Engineer: The target is a DUF7660 domain-containing protein from Streptomyces, possibly just one domain of it: MSSPLRADESIAGQEAFVAFLTRLTEDYRQRGEEWENPTLEQFLEALAAWVADAGPSWYERYQGETLPPGGNWTYFAQALMAATLYE

The starting design is an 81-residue minibinder: SELRRVLKEVKRLRRQGKPFTEADLAENRRVRAEVQEVLDDYEAEHAGDDSPETKMNINRLEGAVNGLDRRIAEAKEALAQ

Here is the predicted structure of the unmutated complex.
């Protein structure tokens, strides 16, 4: 039972990002009751909060570089993964 | 757990919106201090633990501190007007 995204995983492009979304969708279908934020409203609130408060430091820790101003596929995947449990 | 308790307080404050009274400032400072204490304790308890779960919990606590710092700065700016 692996996480949809490893902390240090890089998502290099569109195809890899779609594959991640597929894994995240399957995780919700199988274990969505275990998500802290299983409703759309909860998920979106958590996503905004994480991006505002926690995201850049998480990205820097696991990618070893400052988050680019426009973000990237890796960061967007990290944010979606974090939104499942961030409060 | 202490982690869940303080994060619940942070979520409550976030959902209250923009509370820019002196009482709001004091409450955000109190919760910030609690979160920082829990973060320090958690890092000490899990020293050397590089697991993704531990790192995610540290990220949740660090994010809470950053968010409270932003709210405190906004409150101070509002009260200065």
């Amino acid at each position: 039972m692996s996480s949809p995204l490893r902390a240090d995983e890089s998502i290099a492009g569109q195809e890899a990002f779609v594959a991640f979304l597929t894994r995240l969708t399957e995780d919700y279908r199988q274990r969505g009751e275990e998500w802290e934020n299983p409703t759309l409203e909860q998920f979106l609130e958590a996503l905004a909060a994480w991006v505002a408060d926690a995201g850049p430091s998480w990205y820097e820790r696991y990618q070893g570089e400052t988050l680019p101003p426009g973000g990237n596929w890796t960061y967007f995947a990290q944010a979606l993964m974090a939104a499942t449990l961030y409060e | 757990s202490e982690l869940r308790r303080v994060l619940k307080e942070v979520k409550r404050l976030r959902r209250q919106g923009k509370p820019f009274t002196e009482a709001d400032l004091a409450e955000n400072r109190r919760v910030r201090a609690e979160v920082q204490e829990v973060l320090d304790d958690y890092e000490a308890e899990h020293a050397g633990d590089d697991s993704p779960e531990t790192k995610m919990n540290i990220n949740r606590l660090e994010g809470a501190v950053n968010g409270l710092d932003r709210r405190i700065a906004e409150a101070k700016e509002a009260l200065a007007q």

How does it sit?

Analyst: Every structure and outcome here is predicted, not measured. The binder docks through helices 1 and 3. On helix 1, R4 and R15 form salt bridges with target E36 and E45, while R14 reaches target A49 and E87. On helix 3, K55, M56 and N59 gather around target W58, and R60 rests against target L85 and Y86. Binder E62 pairs with target R61, and binder N66 and R70 meet target D53.

Engineer: Does E62K, on helix 3, bind more tightly or more loosely than the starting design?

Analyst: Far more loosely, by prediction. The glutamate's salt bridge partner is target R61, and with lysine the binder has no reliable placement. Putting a positive charge beside that arginine probably turns attraction into repulsion.

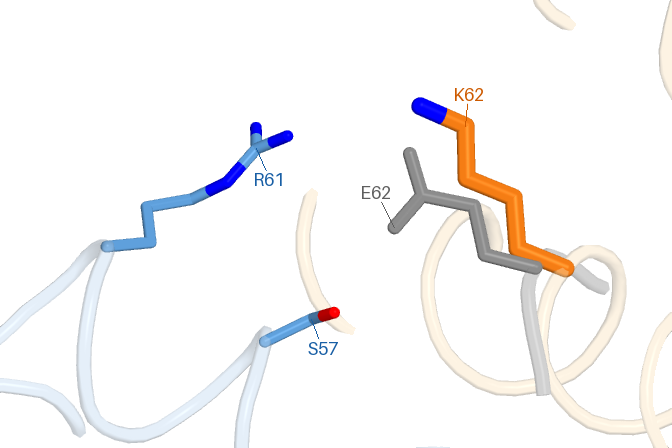
E62K near target S57 and R61, with the old side chain gray, the new one orange and target residues blue. Each close-up shows one of several predicted models, with close polar atoms joined by dashes; the discussion ignores those that don't recur across predictions.

Engineer: Hypothetically, would A64K, also on helix 3, make binding worse or better?

Analyst: Much better, in the model. Alanine only grazes target Y86, whereas lysine hydrogen-bonds to the backbone of E87, the target's last residue. Binder L7 and R60 also settle against E87, though R14 leaves target A49 and R15 loses its salt bridge. A long, positive side chain plausibly suits this acidic chain end. This becomes the parent sequence.

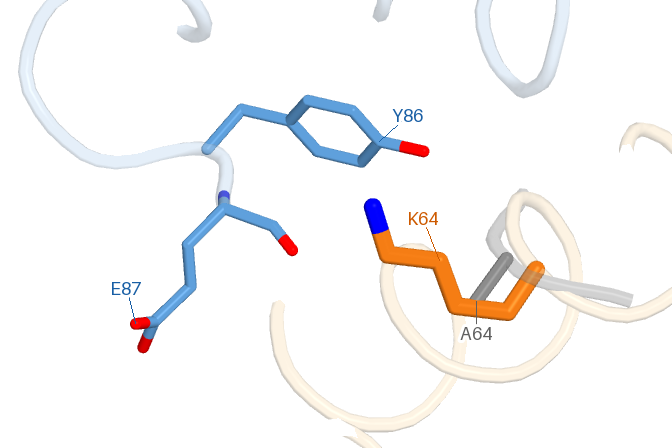
A64K beside target Y86 and E87.

Engineer: Evaluate R60L, one turn earlier: better binder, worse binder, or equivalent?

Analyst: A far worse predicted binder. Arginine hydrogen-bonds to the target's L85 backbone and forms a salt bridge with E87. Leucine still lies against target Y86 and E87 but makes neither bond, suggesting that packing alone is insufficient here.

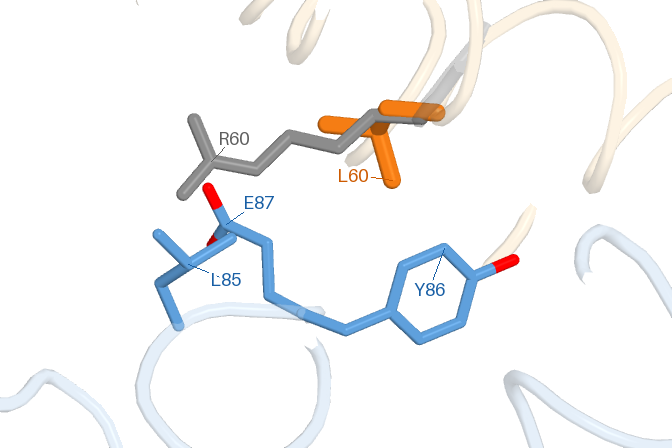
R60L with target L85, Y86 and E87.

Engineer: If we make R60G, do we lose affinity?

Analyst: Yes, predicted affinity falls sharply. Glycine gives up the arginine's bonds and almost all its packing, and may also loosen the helix. Binder K64 switches from target E87 to Y86. Helix 1 regains contacts with target A49 and E45, apparently too little to compensate.

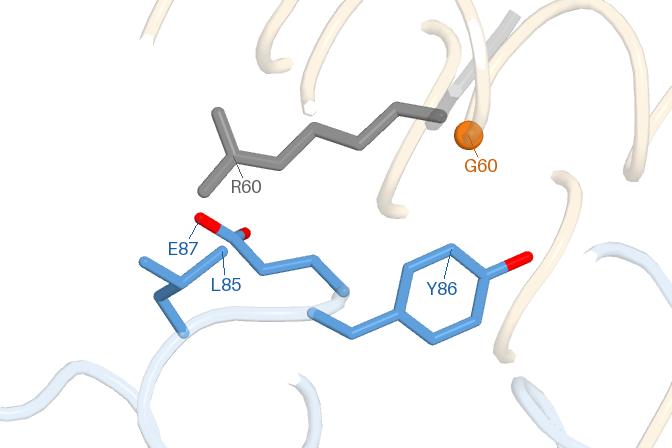
R60G with target L85, Y86 and E87.

Engineer: Does binding survive R15F/E34A, on helices 1 and 2, intact?

Analyst: No, it is predicted to weaken. Neither position holds a lasting target contact before or after. Elsewhere, binder R60 stops packing against target E87, and R70 loses its bond to the target's A52 backbone. The effect seems indirect, and neither mutation can be singled out.

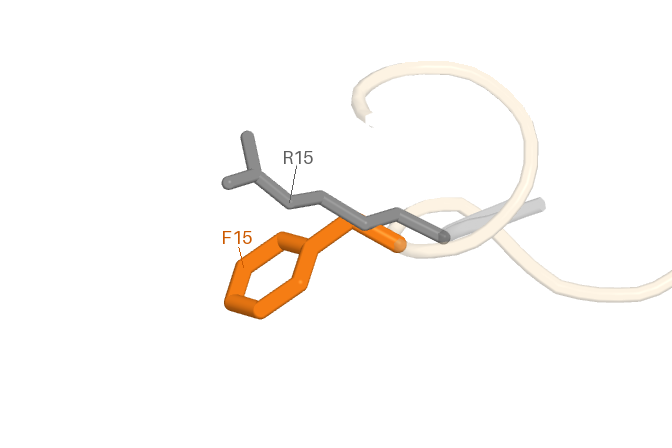
R15F, with no target residue close enough to draw.

Engineer: Does V6A/K64A, on helices 1 and 3, bind more tightly or more loosely than the parent sequence?

Analyst: Far more loosely, the model says. Binder position 6 stays off the interface with either residue. Alanine at 64 loses the bond to the target's E87 backbone, and binder M56 and R60 lose packing. That largely undoes the lysine's contacts, although V6A may contribute too.

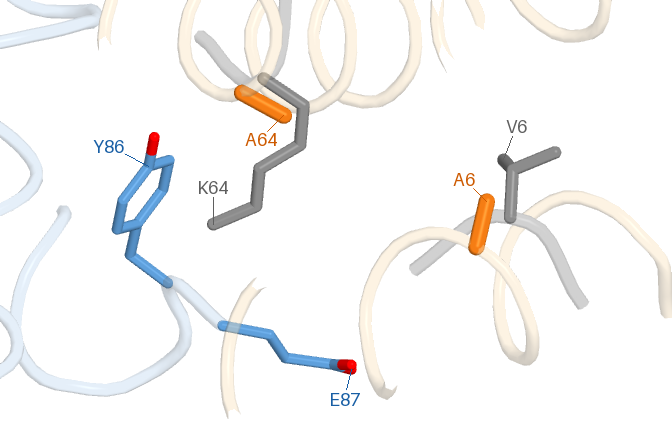
V6A/K64A, with target Y86 and E87.

Engineer: Would E43L/G63A, on helices 2 and 3, make binding worse or better?

Analyst: Much worse, by prediction, with no dependable docking arrangement. In the parent sequence, E43 just brushes target R61, and G63 lies lightly against target D53, A54 and Y86. Even a methyl group might crowd that spot, but the lost negative charge near R61 could also matter.

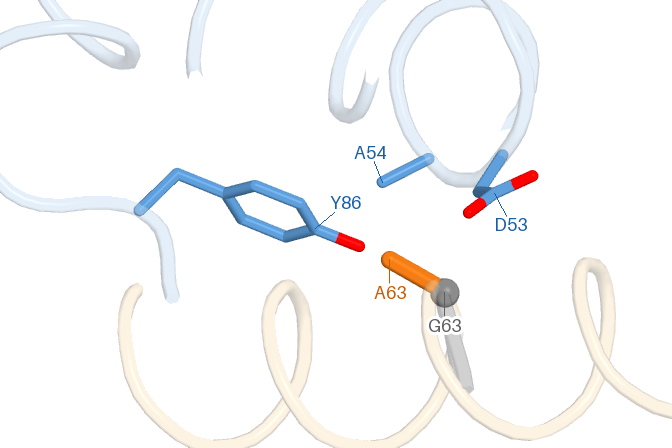
G63A laid onto the earlier design's pose, with target D53, A54 and Y86.

Engineer: How does R14T/R70E, on helices 1 and 3, rate: better, worse, or equivalent?

Analyst: Far worse as modelled. Binder R70 forms a salt bridge with target D53 and a hydrogen bond to the A52 backbone. Glutamate loses both and sets its negative charge beside D53. Threonine at 14 loses only a faint touch on D53, so repulsion is the likelier cause, though it isn't isolated.

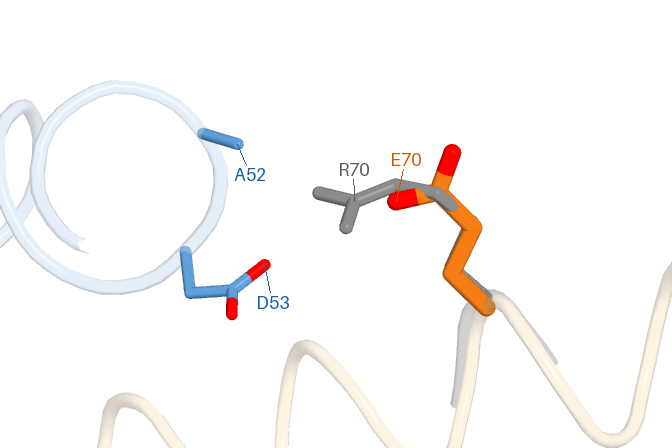
R70E beside target A52 and D53.

Engineer: If we make R5E on helix 1, do we lose affinity?

Analyst: No, predicted affinity is about the same. Neither residue engages the target consistently, which probably explains why this charge reversal is tolerated. The parent sequence keeps R5.

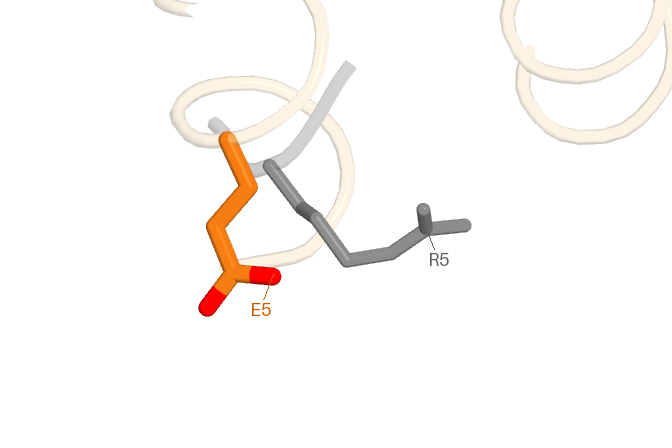
R5E, with no target residue near enough to show.

Engineer: Does binding survive N59V, on helix 3, intact?

Analyst: No, it weakens greatly in the prediction, and the binder's placement becomes uncertain. Asparagine hydrogen-bonds to target W50 and the A54 backbone while resting on W58. Its amide can both donate and accept hydrogen bonds, and valine's side chain does neither.

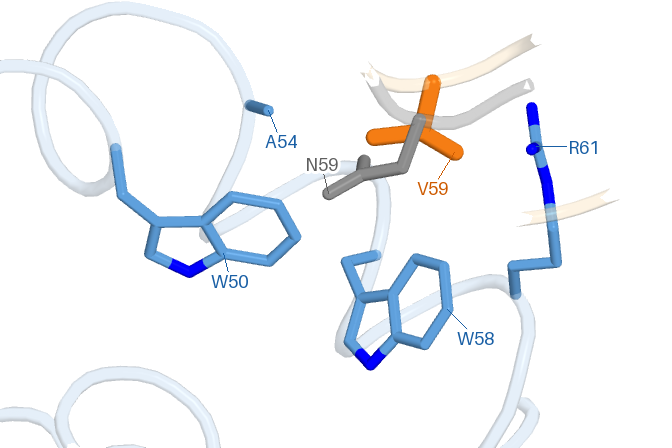
N59V among target W50, A54, W58 and R61.

Engineer: Does K64R bind more tightly or more loosely than the parent sequence?

Analyst: Far more loosely, as computed. Arginine keeps the lysine's charge and its bond to the target's E87 backbone, and even adds one to Y86. The contacts don't explain this loss.

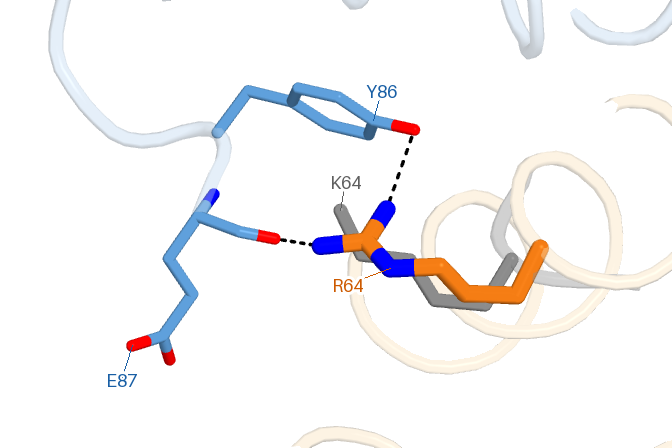
K64R beside target Y86 and E87.

Engineer: Hypothetically, would N59K make binding worse or better?

Analyst: Much worse, in the model, which again finds no trustworthy placement. Lysine can donate hydrogen bonds, but it is longer, charged and unable to accept them. The site between target W50 and A54 seems to need asparagine's particular size and bonding pattern.

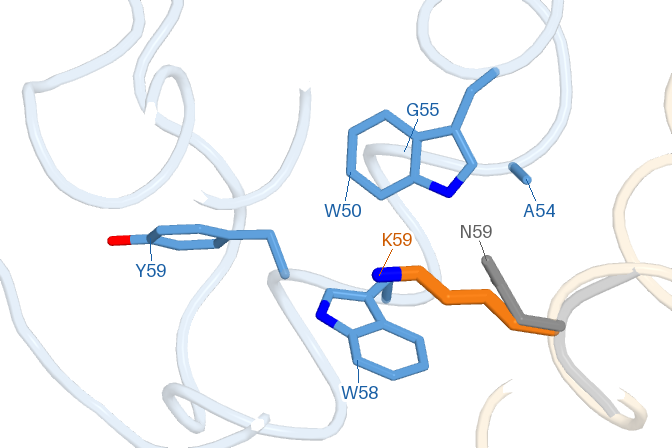
N59K laid onto the earlier design's pose, with target W50, A54, G55, W58 and Y59.

Engineer: Evaluate R70K: better binder, worse binder, or equivalent?

Analyst: Equivalent, by prediction. Lysine loses some packing on target A52 but keeps the backbone bond there and the salt bridge with D53. A positive charge with enough reach appears sufficient. The parent sequence retains R70.

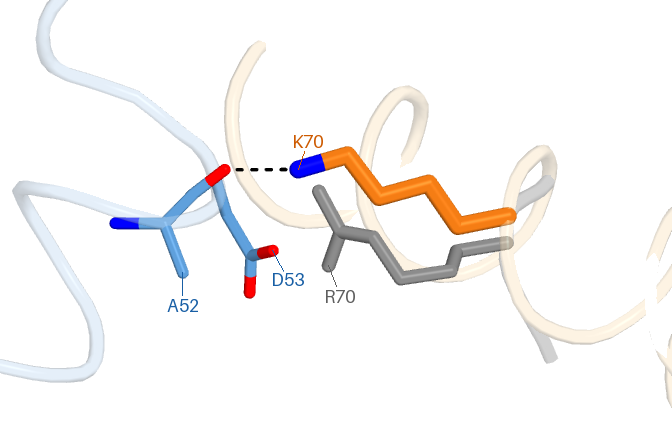
R70K beside target A52 and D53.

Engineer: If we make R15F/K64A, do we lose affinity?

Analyst: No, we gain predicted affinity. The binder shifts, and position 15, previously without a stable contact, now lays its ring against target E41, Q42 and E45, presumably along their carbon stems. Binder K11 gains hydrogen bonds to target N37 and the E36 backbone. Alanine at 64 gives up the bond to target E87, but its backbone bonds to Y86.

Both mutations have appeared in losing pairs, so context matters: removing the lysine may permit the pose that seats the ring. This becomes the parent sequence.

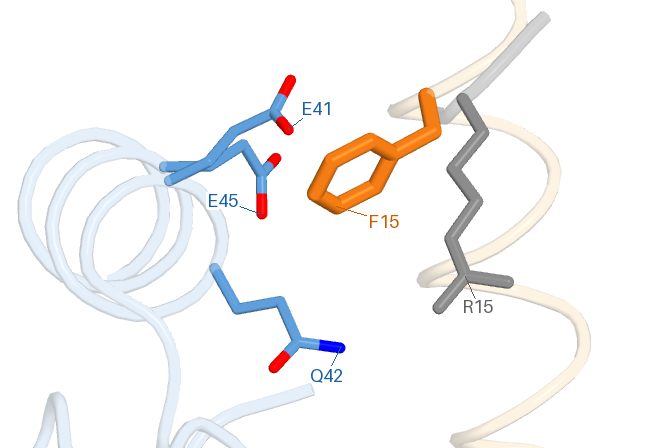
R15F with target E41, Q42 and E45, the old binder laid onto the new pose.

Engineer: Does binding survive R4K, on helix 1, intact?

Analyst: Yes, predicted binding is essentially intact. The arginine's salt bridge with target E36 fades to a glancing contact, and binder K55 comes off target W58. That bridge seems dispensable, perhaps because binder K8 also pairs with E36 in the parent sequence. R4 stays.

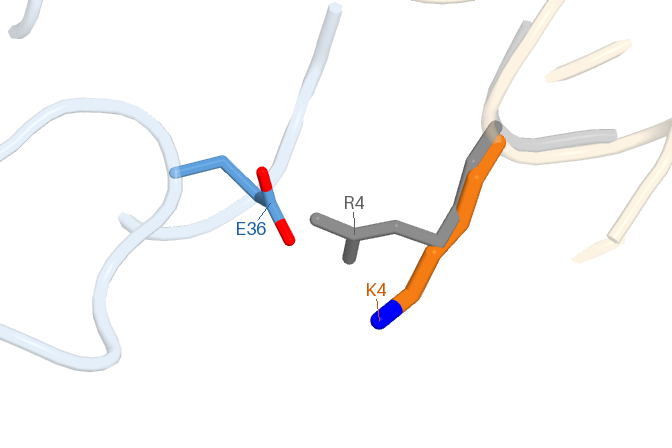
R4K beside target E36.

Engineer: Does R60F/A64F bind more tightly or more loosely than the parent sequence?

Analyst: Far more loosely, according to the model. F60 packs against target W50, A82, L85 and Y86, and F64 against Y86 and E87. But the arginine's hydrogen bond and salt bridge disappear, and binder F15 leaves target E41 and Q42. The result fits the other losses of R60, though F64 may share responsibility.

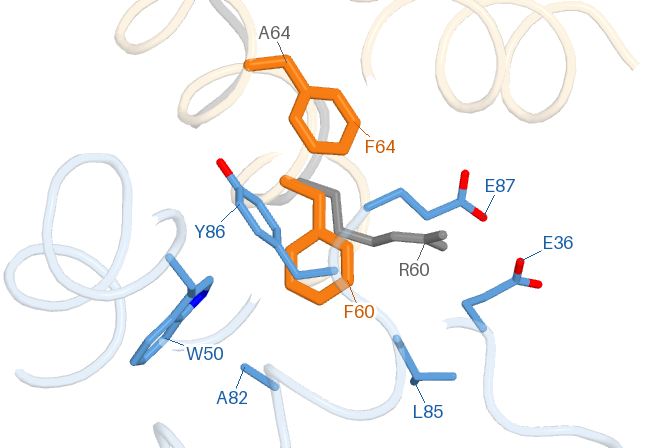
R60F/A64F with target E36, W50, A82, L85, Y86 and E87.

Engineer: Would L7M/A64F, on helices 1 and 3, make binding worse or better?

Analyst: Much worse, as predicted. Methionine rests on target E87 as leucine does, while F64 loses the backbone bond to Y86. The binder shifts, gaining salt bridges to target D53 and R61 but losing helix 1's bonds to E36 and N37. Bulk at 64 may displace it, though the two mutations aren't separated.

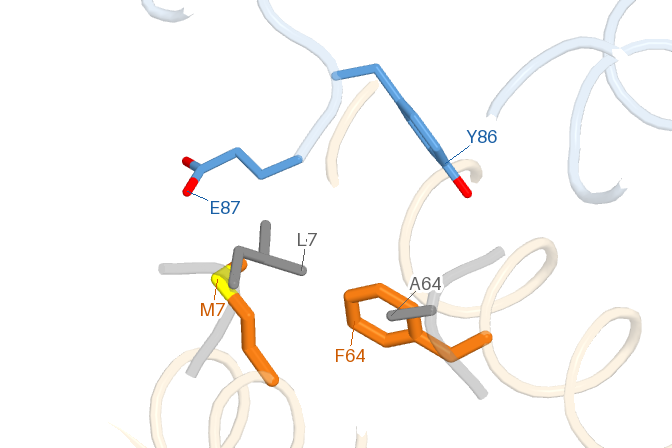
L7M/A64F beside target Y86 and E87.

Engineer: How does R14Q/P52A, on helices 1 and 3, rate: better, worse, or equivalent?

Analyst: Far worse in the prediction. In the parent sequence, R14 packs against target E45 and A49, forms a salt bridge with E45 and bonds to the E87 backbone. The shorter, neutral glutamine merely skims target D53. Alanine loses proline's contact with target A7, and the binder moves, shedding bonds to E36. Either mutation could be responsible.

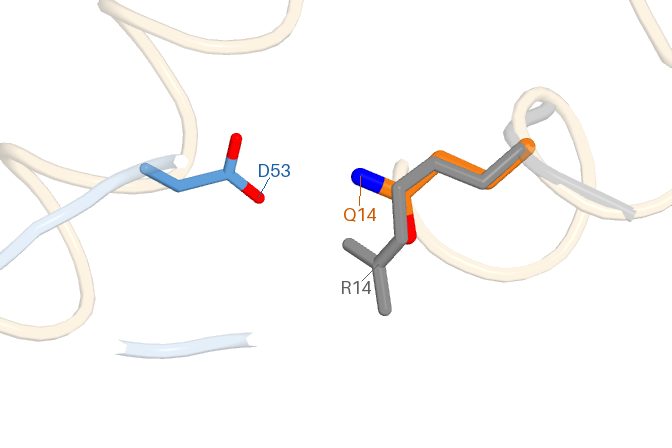
R14Q with target D53, the old binder laid onto the new pose.

Engineer: If we make K55Y/N59F on helix 3, do we lose affinity?

Analyst: Yes, predicted affinity drops steeply. Tyrosine keeps the lysine's packing on target W58 and R61 while removing a positive charge near R61, which looks harmless. Phenylalanine lies against target W50, A54 and W58 but loses both of asparagine's hydrogen bonds. Given the single mutations at 59, that is the likelier cause.

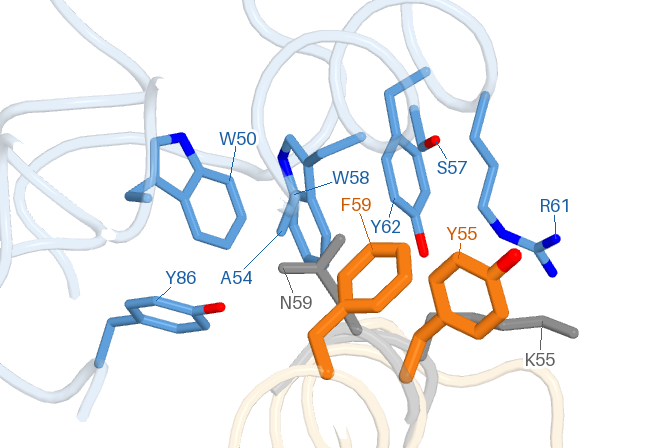
K55Y/N59F among target W50, A54, S57, W58, R61, Y62 and Y86.

Engineer: Which design comes out best overall?

Analyst: The one from the R15F/K64A trial: SELRRVLKEVKRLRFQGKPFTEADLAENRRVRAEVQEVLDDYEAEHAGDDSPETKMNINRLEGAVNGLDRRIAEAKEALAQ

Position 64 is back to alanine, so R15F is its only difference from the starting design. It is predicted to bind far better, with a confidently modelled interface.

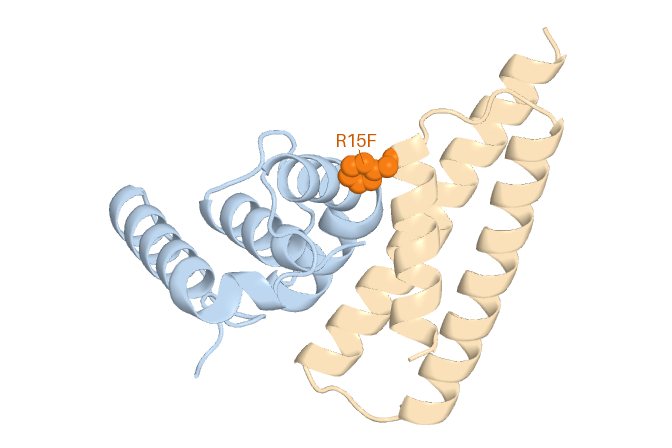
The final complex, target pale blue and binder pale orange, with the side chain that differs from the start as orange spheres.

Engineer: What does this target want from a binder?

Analyst: On helix 3, the predictions favor asparagine at 59 to bond with target W50 and A54, arginine at 60 for target L85 and E87, and arginine or lysine at 70 for target D53. On helix 1, they favor phenylalanine at 15 against target E41, Q42 and E45, paired with alanine at 64. Lysine at 64 helps in the design that has R15. Binder K8, K11 and R14 supply positive charge to target E36, E45 and E87, though none is tested alone, and positions 4 and 5 tolerate the changes tried.

The predictions argue against trading the polar bonds at 59 and 60 for hydrophobic packing, and against lysine at 62 or arginine at 64. With less certainty, since these come from paired mutations, they also disfavor an acid at 70, a ring at 64 and anything larger than glycine at 63.